Designing a minibinder against a fish C-type lectin domain

A loop tyrosine that offers both its ring and its hydroxyl to a partner is the most distinctive residue of this site on C-type lectin domain family 4 member M-like, from Paramisgurnus dabryanus. Beside it lies a patch of further aromatic residues, bordered by charges of both signs.

Target sequence: MEKKLLIFQIKNLTKERDELMNEREELKKWLTEQDQRSDNLRWIYYNLSFYYISSEKRNWSDSRRDCEERGANLLIINNKEEQEFVLKATGGQYCYYWIGLSKVGGVWKWVDGTTLTFRFWMKGYPRSDNQYCAEIFTSGWTDYSCDFNNRWICEKRILQ

Starting minibinder, 86 residues: LSGYSLEEQIEALLEEYRALLAEAEDRGASEPRRSRIRHFIDEVEEIRADHRAGVPEDFIAEALETLAEKAEHFVASRGSDDDDDD

Here is the predicted structure of the unmutated complex.
Amino acid sequence: MEKKLLIFQIKNLTKERDELMNEREELKKWLTEQDQRSDNLRWIYYNLSFYYISSEKRNWSDSRRDCEERGANLLIINNKEEQEFVLKATGGQYCYYWIGLSKVGGVWKWVDGTTLTFRFWMKGYPRSDNQYCAEIFTSGWTDYSCDFNNRWICEKRILQ
Amino acid sequence: LSGYSLEEQIEALLEEYRALLAEAEDRGASEPRRSRIRHFIDEVEEIRADHRAGVPEDFIAEALETLAEKAEHFVASRGSDDDDDD
Repeated sequence: MEKKLLIFQIKNLTKERDELMNEREELKKWLTEQDQRSDNLRWIYYNLSFYYISSEKRNWSDSRRDCEERGANLLIINNKEEQEFVLKATGGQYCYYWIGLSKVGGVWKWVDGTTLTFRFWMKGYPRSDNQYCAEIFTSGWTDYSCDFNNRWICEKRILQ
Repeated sequence: LSGYSLEEQIEALLEEYRALLAEAEDRGASEPRRSRIRHFIDEVEEIRADHRAGVPEDFIAEALETLAEKAEHFVASRGSDDDDDD
């Protein structure tokens, strides 16, 4: 009985180790790609994610595409702690930034398809129809026309 | 810097947007349109609060410029009351 339990635990730990090794190798590959793009110092690490804060301005769709080309997503904000970190990280720029939230078929959705559970809208927002996109500023989120050019934030999540 | 202080620029934007709101109300503009103008006012007030709290002026100036660009874009993109343009 004790030997069977140990064998089971070894199998589980081996599976976990192999998964972690694969995730580590994928992260190494991604980091190498960012270094080759001369971007590796522009990514900020926080709580199992890397964040890229643009100095350029693009519309929402082009901002989303830029993040995807970097192997990341347009920012997804899951909780208050992440919201507070993002505000601190952008505080030195004090600008409006596109985040990965848009209204599709009357419903606000993140770019990865996850549901909108944490909300940090500025008072009186959102007020959009189907084509509106979300941006972040110091006091919270606002919605605006997706064709407006803003800076944007990408997020590369680690260990999803 | 311009010939105006940041405080003066903030007050000028507030006066402009409050006038824009009053005009929209007089014309019977839609609630979504009036609400957006009120939110531009709120955003200027947020920037003013941060300026007074000591956020560096370079950052305040950039935020005001971006907000002014948004407001101009908003006015230009929907020149008719309530009507959609193609």

That tyrosine is target Y94, and the binder lays helices 2 and 3 across it and the neighboring patch. Every structure here is computed, and each effect reflects a prediction about the interface, with nothing measured. All substitutions are in the binder, and each mutant is built on and compared with the current lead, the best design up to that point.

1. H73→K, in helix 3, sharply reduces predicted binding. The histidine hydrogen-bonds to target Y144 and D147 while resting against target Y144 and F148. A flexible lysine probably cannot reproduce that combination of flat ring and fixed polar atoms, although the mutant cannot be placed reliably enough to check.

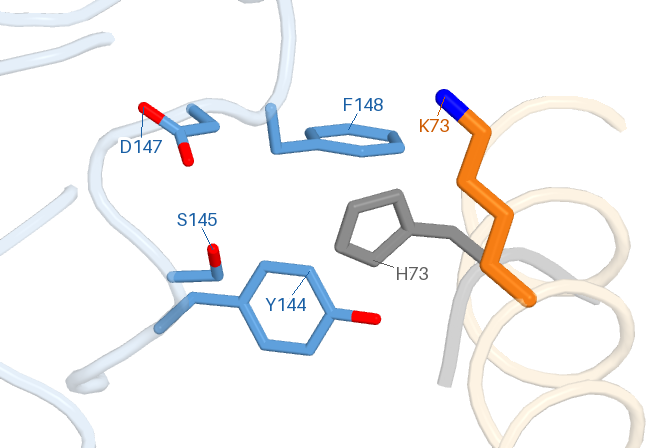
H73→K near target Y144, D147 and F148, with the old side chain gray, the new one orange and target residues blue. The close-ups each come from a single predicted structure, whose polar contacts are dashed; the text follows the consensus of the predictions, so the two can differ.

2. E69→K, a turn earlier in the same helix, has a negative predicted effect. The glutamate forms a salt bridge with target K57 and touches target F148. Repulsion between the two lysines is a reasonable guess, but the mutant's binding position is uncertain.

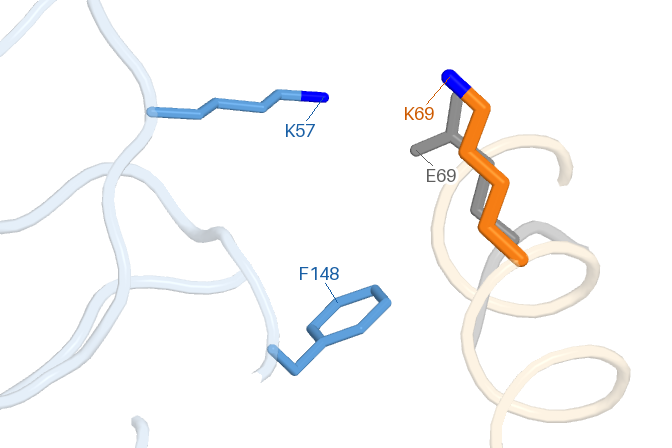
E69→K beside target K57 and F148.

3. With E69→Y, predicted binding is greatly reduced. Again no dependable arrangement of the complex emerges. Since a neutral ring fares worse than the reversed charge, bulk or shape near target K57 and F148 may matter more than charge.

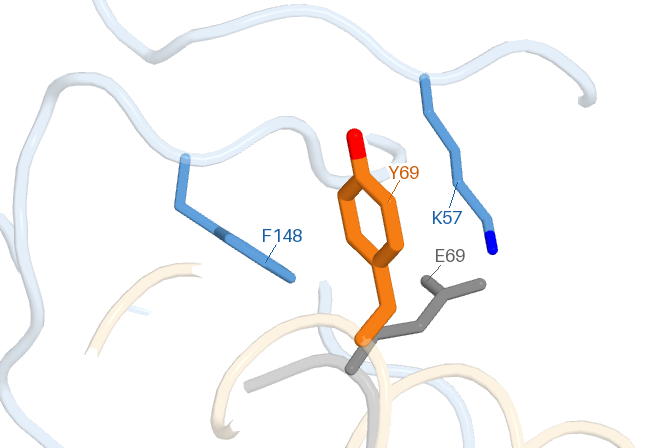
E69→Y beside target K57 and F148.

4. I60→Y, in helix 3, improves predicted binding and becomes the current lead. The isoleucine has no consistent target contact, whereas the longer tyrosine reaches target Y94. Binder F59 also gains a backbone-to-backbone hydrogen bond with that residue, though binder V55 loses touch with it. The added ring plausibly helps seat the helix against this loop.

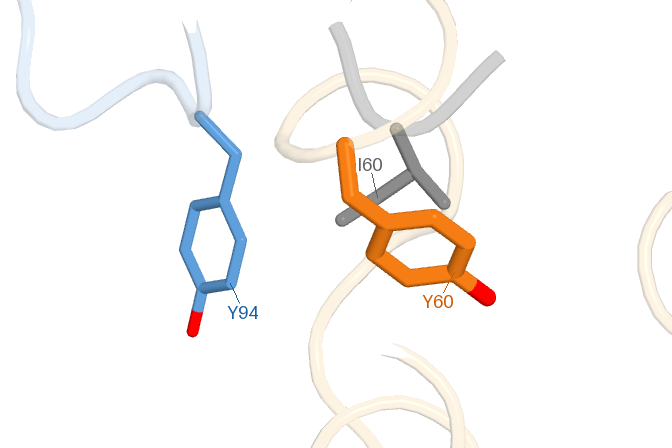
I60→Y with target Y94.

5. For H73→D the predicted effect is negative. Aspartate still touches target F148 but gives up the packing against target Y144 and both hydrogen bonds. It also brings an acid near target D147, which is probably unfavorable.

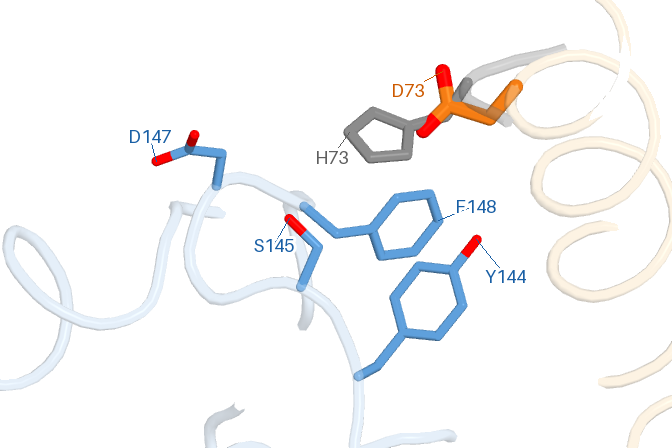
H73→D among target Y144, D147 and F148.

6. F40→S/F59→M, in helices 2 and 3 respectively, reduces predicted binding. The small serine loses the phenylalanine's contact with target Y144. Methionine keeps the backbone hydrogen bond to target Y94 but no longer packs against it. Either missing ring, or both, could be responsible.

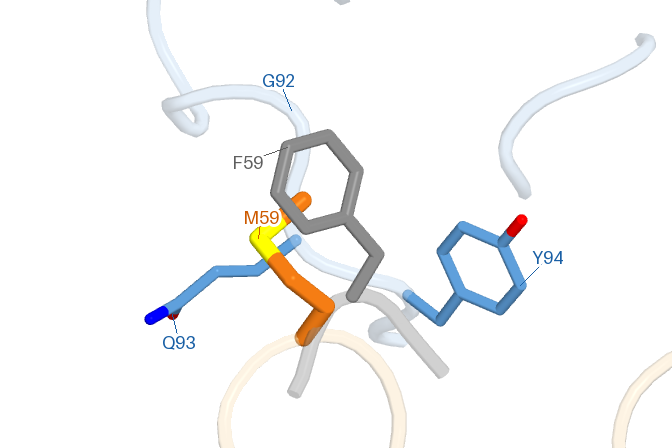
F59→M beside target G92, Q93 and Y94.

7. D86→E, at the end of the acidic tail, leaves predicted binding essentially unchanged. The aspartate has no regular partner and the glutamate only grazes target D129, so the extra reach seems to offer little. The substitution is not kept.

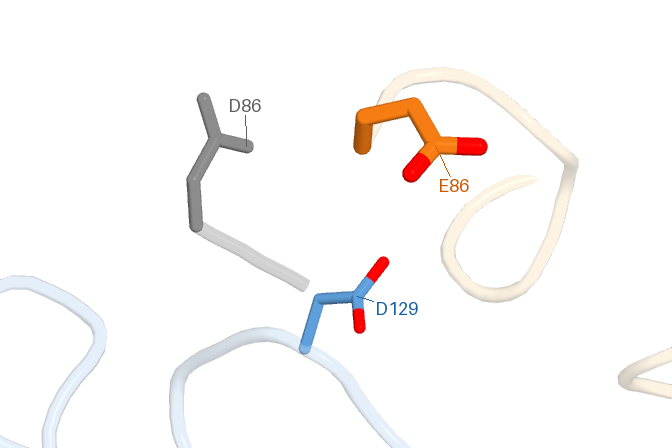
D86→E near target D129, with the old binder superimposed on the new pose.

8. R36→L/E43→D, both in helix 2, is about neutral for predicted binding and is set aside. Leucine rests on target Y144 as the arginine does. The shorter acid keeps a hydrogen bond to target Y96 and loses the one to target Y125, but also avoids a close approach to the like-charged target E135. These changes may offset one another.

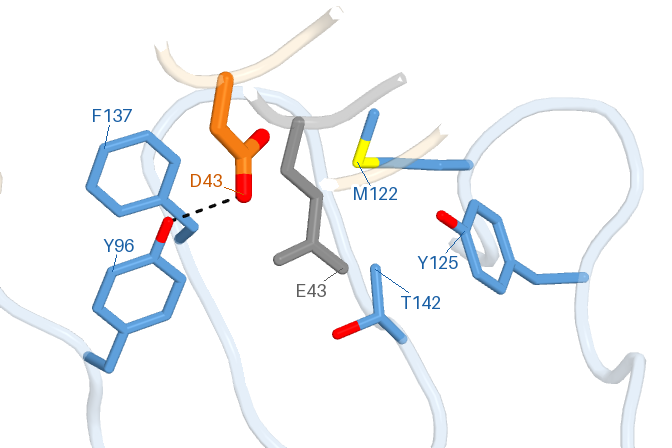
E43→D among target Y96, Y125 and F137.

9. H39→Y, in helix 2, makes little difference to predicted binding, so the current lead stands. Tyrosine preserves the packing against target Y125 and R127 without the histidine's hydrogen bonds to them. Either those bonds contribute little or the larger ring compensates.

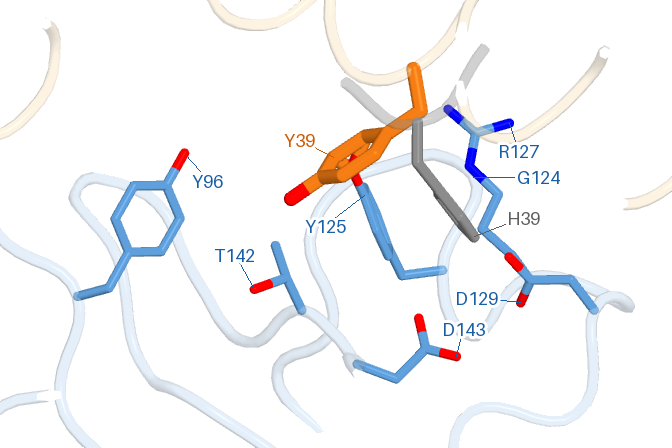
H39→Y with nearby target residues, including Y125 and R127.

10. D42→V/K70→Y, in helices 2 and 3, has a strongly negative predicted effect. Binder D42 only brushes target Y125 and R127, while binder K70 lies against target Y144 and F148 and pairs with target E135. Losing that salt bridge is the likelier cause, but the substitutions are not separated and the modelled complex is unreliable.

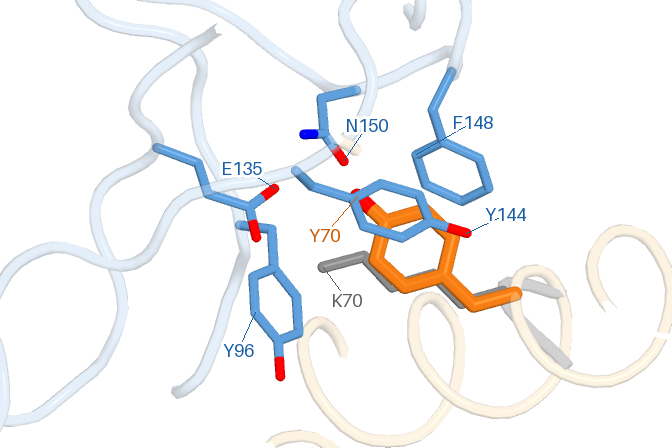
K70→Y, overlaid on the earlier design's pose, near target Y96, E135, Y144 and F148.

11. After D85→K, predicted binding is about the same, and the change is dropped. Neither residue holds a lasting target contact from this tail position, which fits its tolerance of a reversed charge.

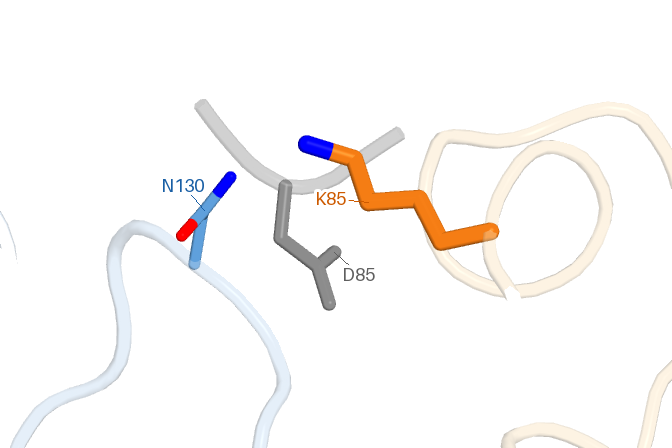
D85→K and target N130, with the old binder superimposed on the new pose.

12. E69→Q leaves predicted binding roughly unchanged and is not adopted. Glutamine keeps the contact with target F148 and forfeits the salt bridge to target K57. The bridge therefore looks dispensable, provided the replacement is similar in size and not positively charged.

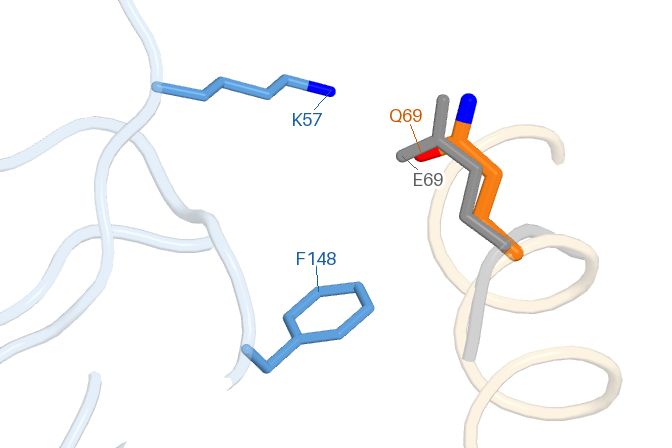
E69→Q beside target K57 and F148.

13. K70→R has a positive predicted effect and joins I60→Y in the current lead. Arginine retains the salt bridge with target E135 and the packing against target Y144 and F148, and it adds target Y96. Its broad, flat cation probably suits an acid surrounded by aromatic rings. Nearby, binder E62 gains a salt bridge to target K57, while helix 2 gives up some hydrogen bonding.

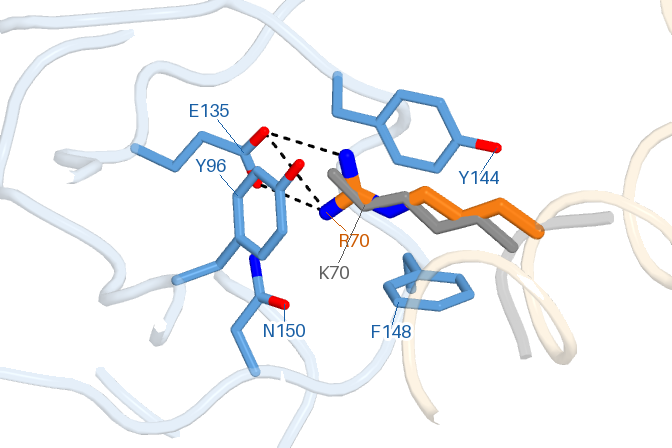
K70→R among target Y96, E135, Y144 and F148.

14. F59→S reduces predicted binding. The local contacts do not explain this, since serine keeps the backbone hydrogen bond to target Y94 and even packs against it. Farther off, binder R36 loses its hold on target D143 and Y144, so the phenylalanine may influence how the whole binder sits.

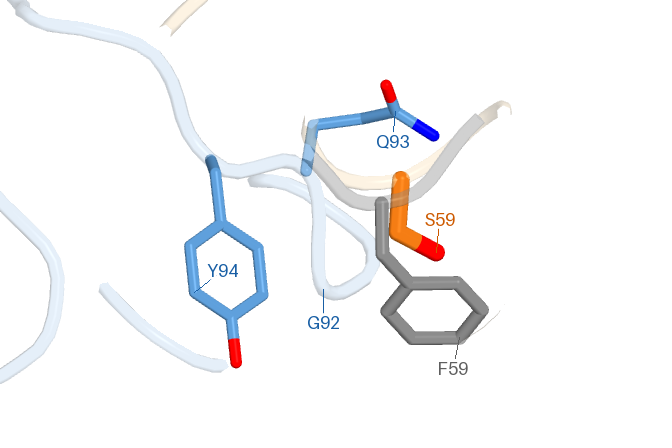
F59→S beside target G92, Q93 and Y94.

15. With H39→D/E43→R, predicted binding is improved, and both substitutions enter the current lead. Where the histidine now only leans on target Y125, aspartate also hydrogen-bonds to it and forms a salt bridge with target R127. The new arginine trades a faint contact with target Y96 for a hydrogen bond to target Y125. Better charge matching is a plausible explanation, but neither substitution can be credited alone.

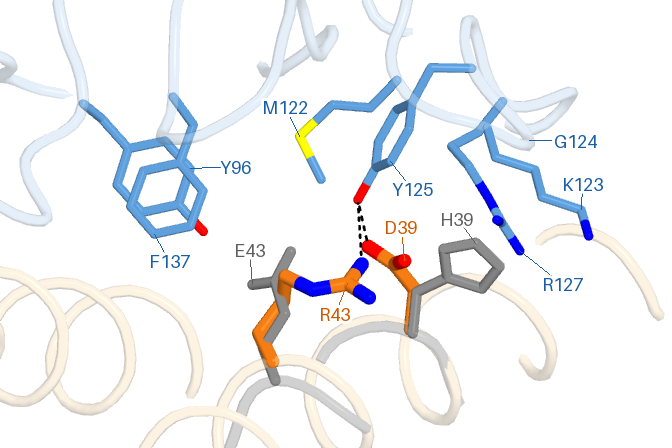
H39→D/E43→R near target Y96, Y125 and R127.

16. The predicted effect of D50→L/F59→M is negative. Leucine, on helix 2, still touches target Y94 but cannot supply the aspartate's hydrogen bond to it. Methionine keeps both the backbone bond to target Y94 and the contact with target G92. That points toward position 50, although every mutant lacking F59 has lost ground, so the blame may be shared.

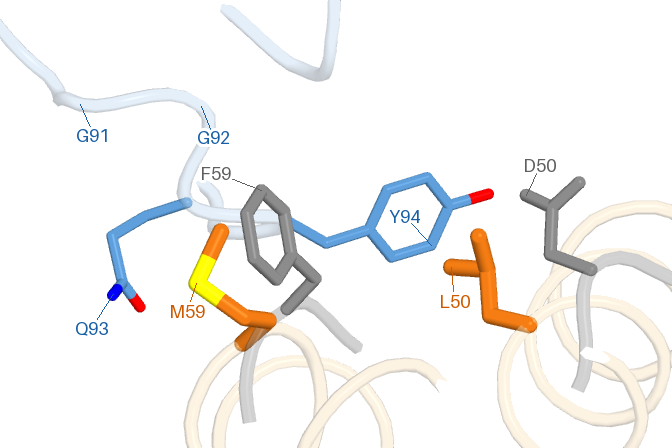
D50→L/F59→M around the target loop from G91 to Y94.

17. E69→Y, tried on the current lead, greatly reduces predicted binding. Here the glutamate simply rests against target F148, with no salt bridge to lose. Tyrosine scarcely meets that ring, the binder shifts, and helix 2 loses contacts with target Y125, R127 and D129. This suggests that a bulky side chain here disturbs the wider interface.

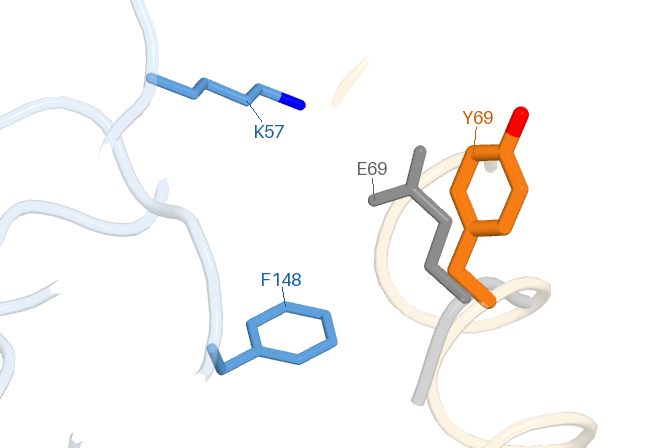
E69→Y with target K57 and F148.

The best design is mutant 15, which carries H39→D/E43→R/I60→Y/K70→R. Its predicted binding is greatly improved over the start, and its interface is modelled with confidence.

Final sequence: LSGYSLEEQIEALLEEYRALLAEAEDRGASEPRRSRIRDFIDRVEEIRADHRAGVPEDFYAEALETLAERAEHFVASRGSDDDDDD

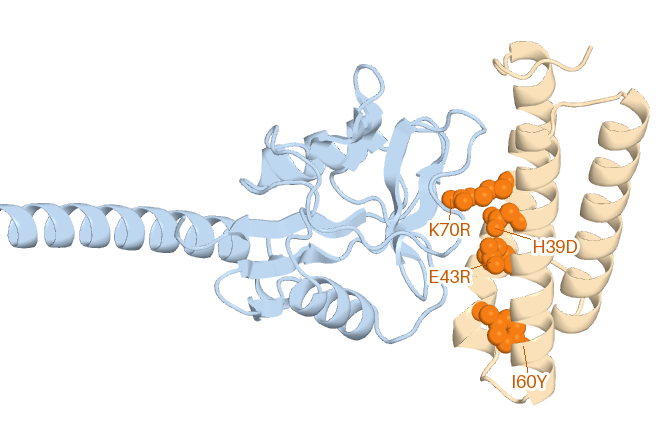
The final complex, with the target pale blue, the binder pale orange and the side chains that differ from the start as orange spheres.

Against this target, the predictions favor a helix 3 that covers the aromatic patch while satisfying its polar groups. That means arginine at binder position 70, pairing with target E135 among the rings, and histidine at 73, hydrogen-bonding to target Y144 and D147. Around target Y94, they favor a binder with tyrosine at 60, phenylalanine at 59 and probably aspartate at 50. On helix 2, aspartate at 39 together with arginine at 43 suits the target loop bearing Y125 and R127.

Binder position 69 is predicted to accept glutamate or glutamine, while lysine and especially tyrosine are best avoided there. The predictions also disfavor lysine or aspartate at 73, serine at 59 and probably tyrosine at 70, and they show little to gain at the tip of the acidic tail.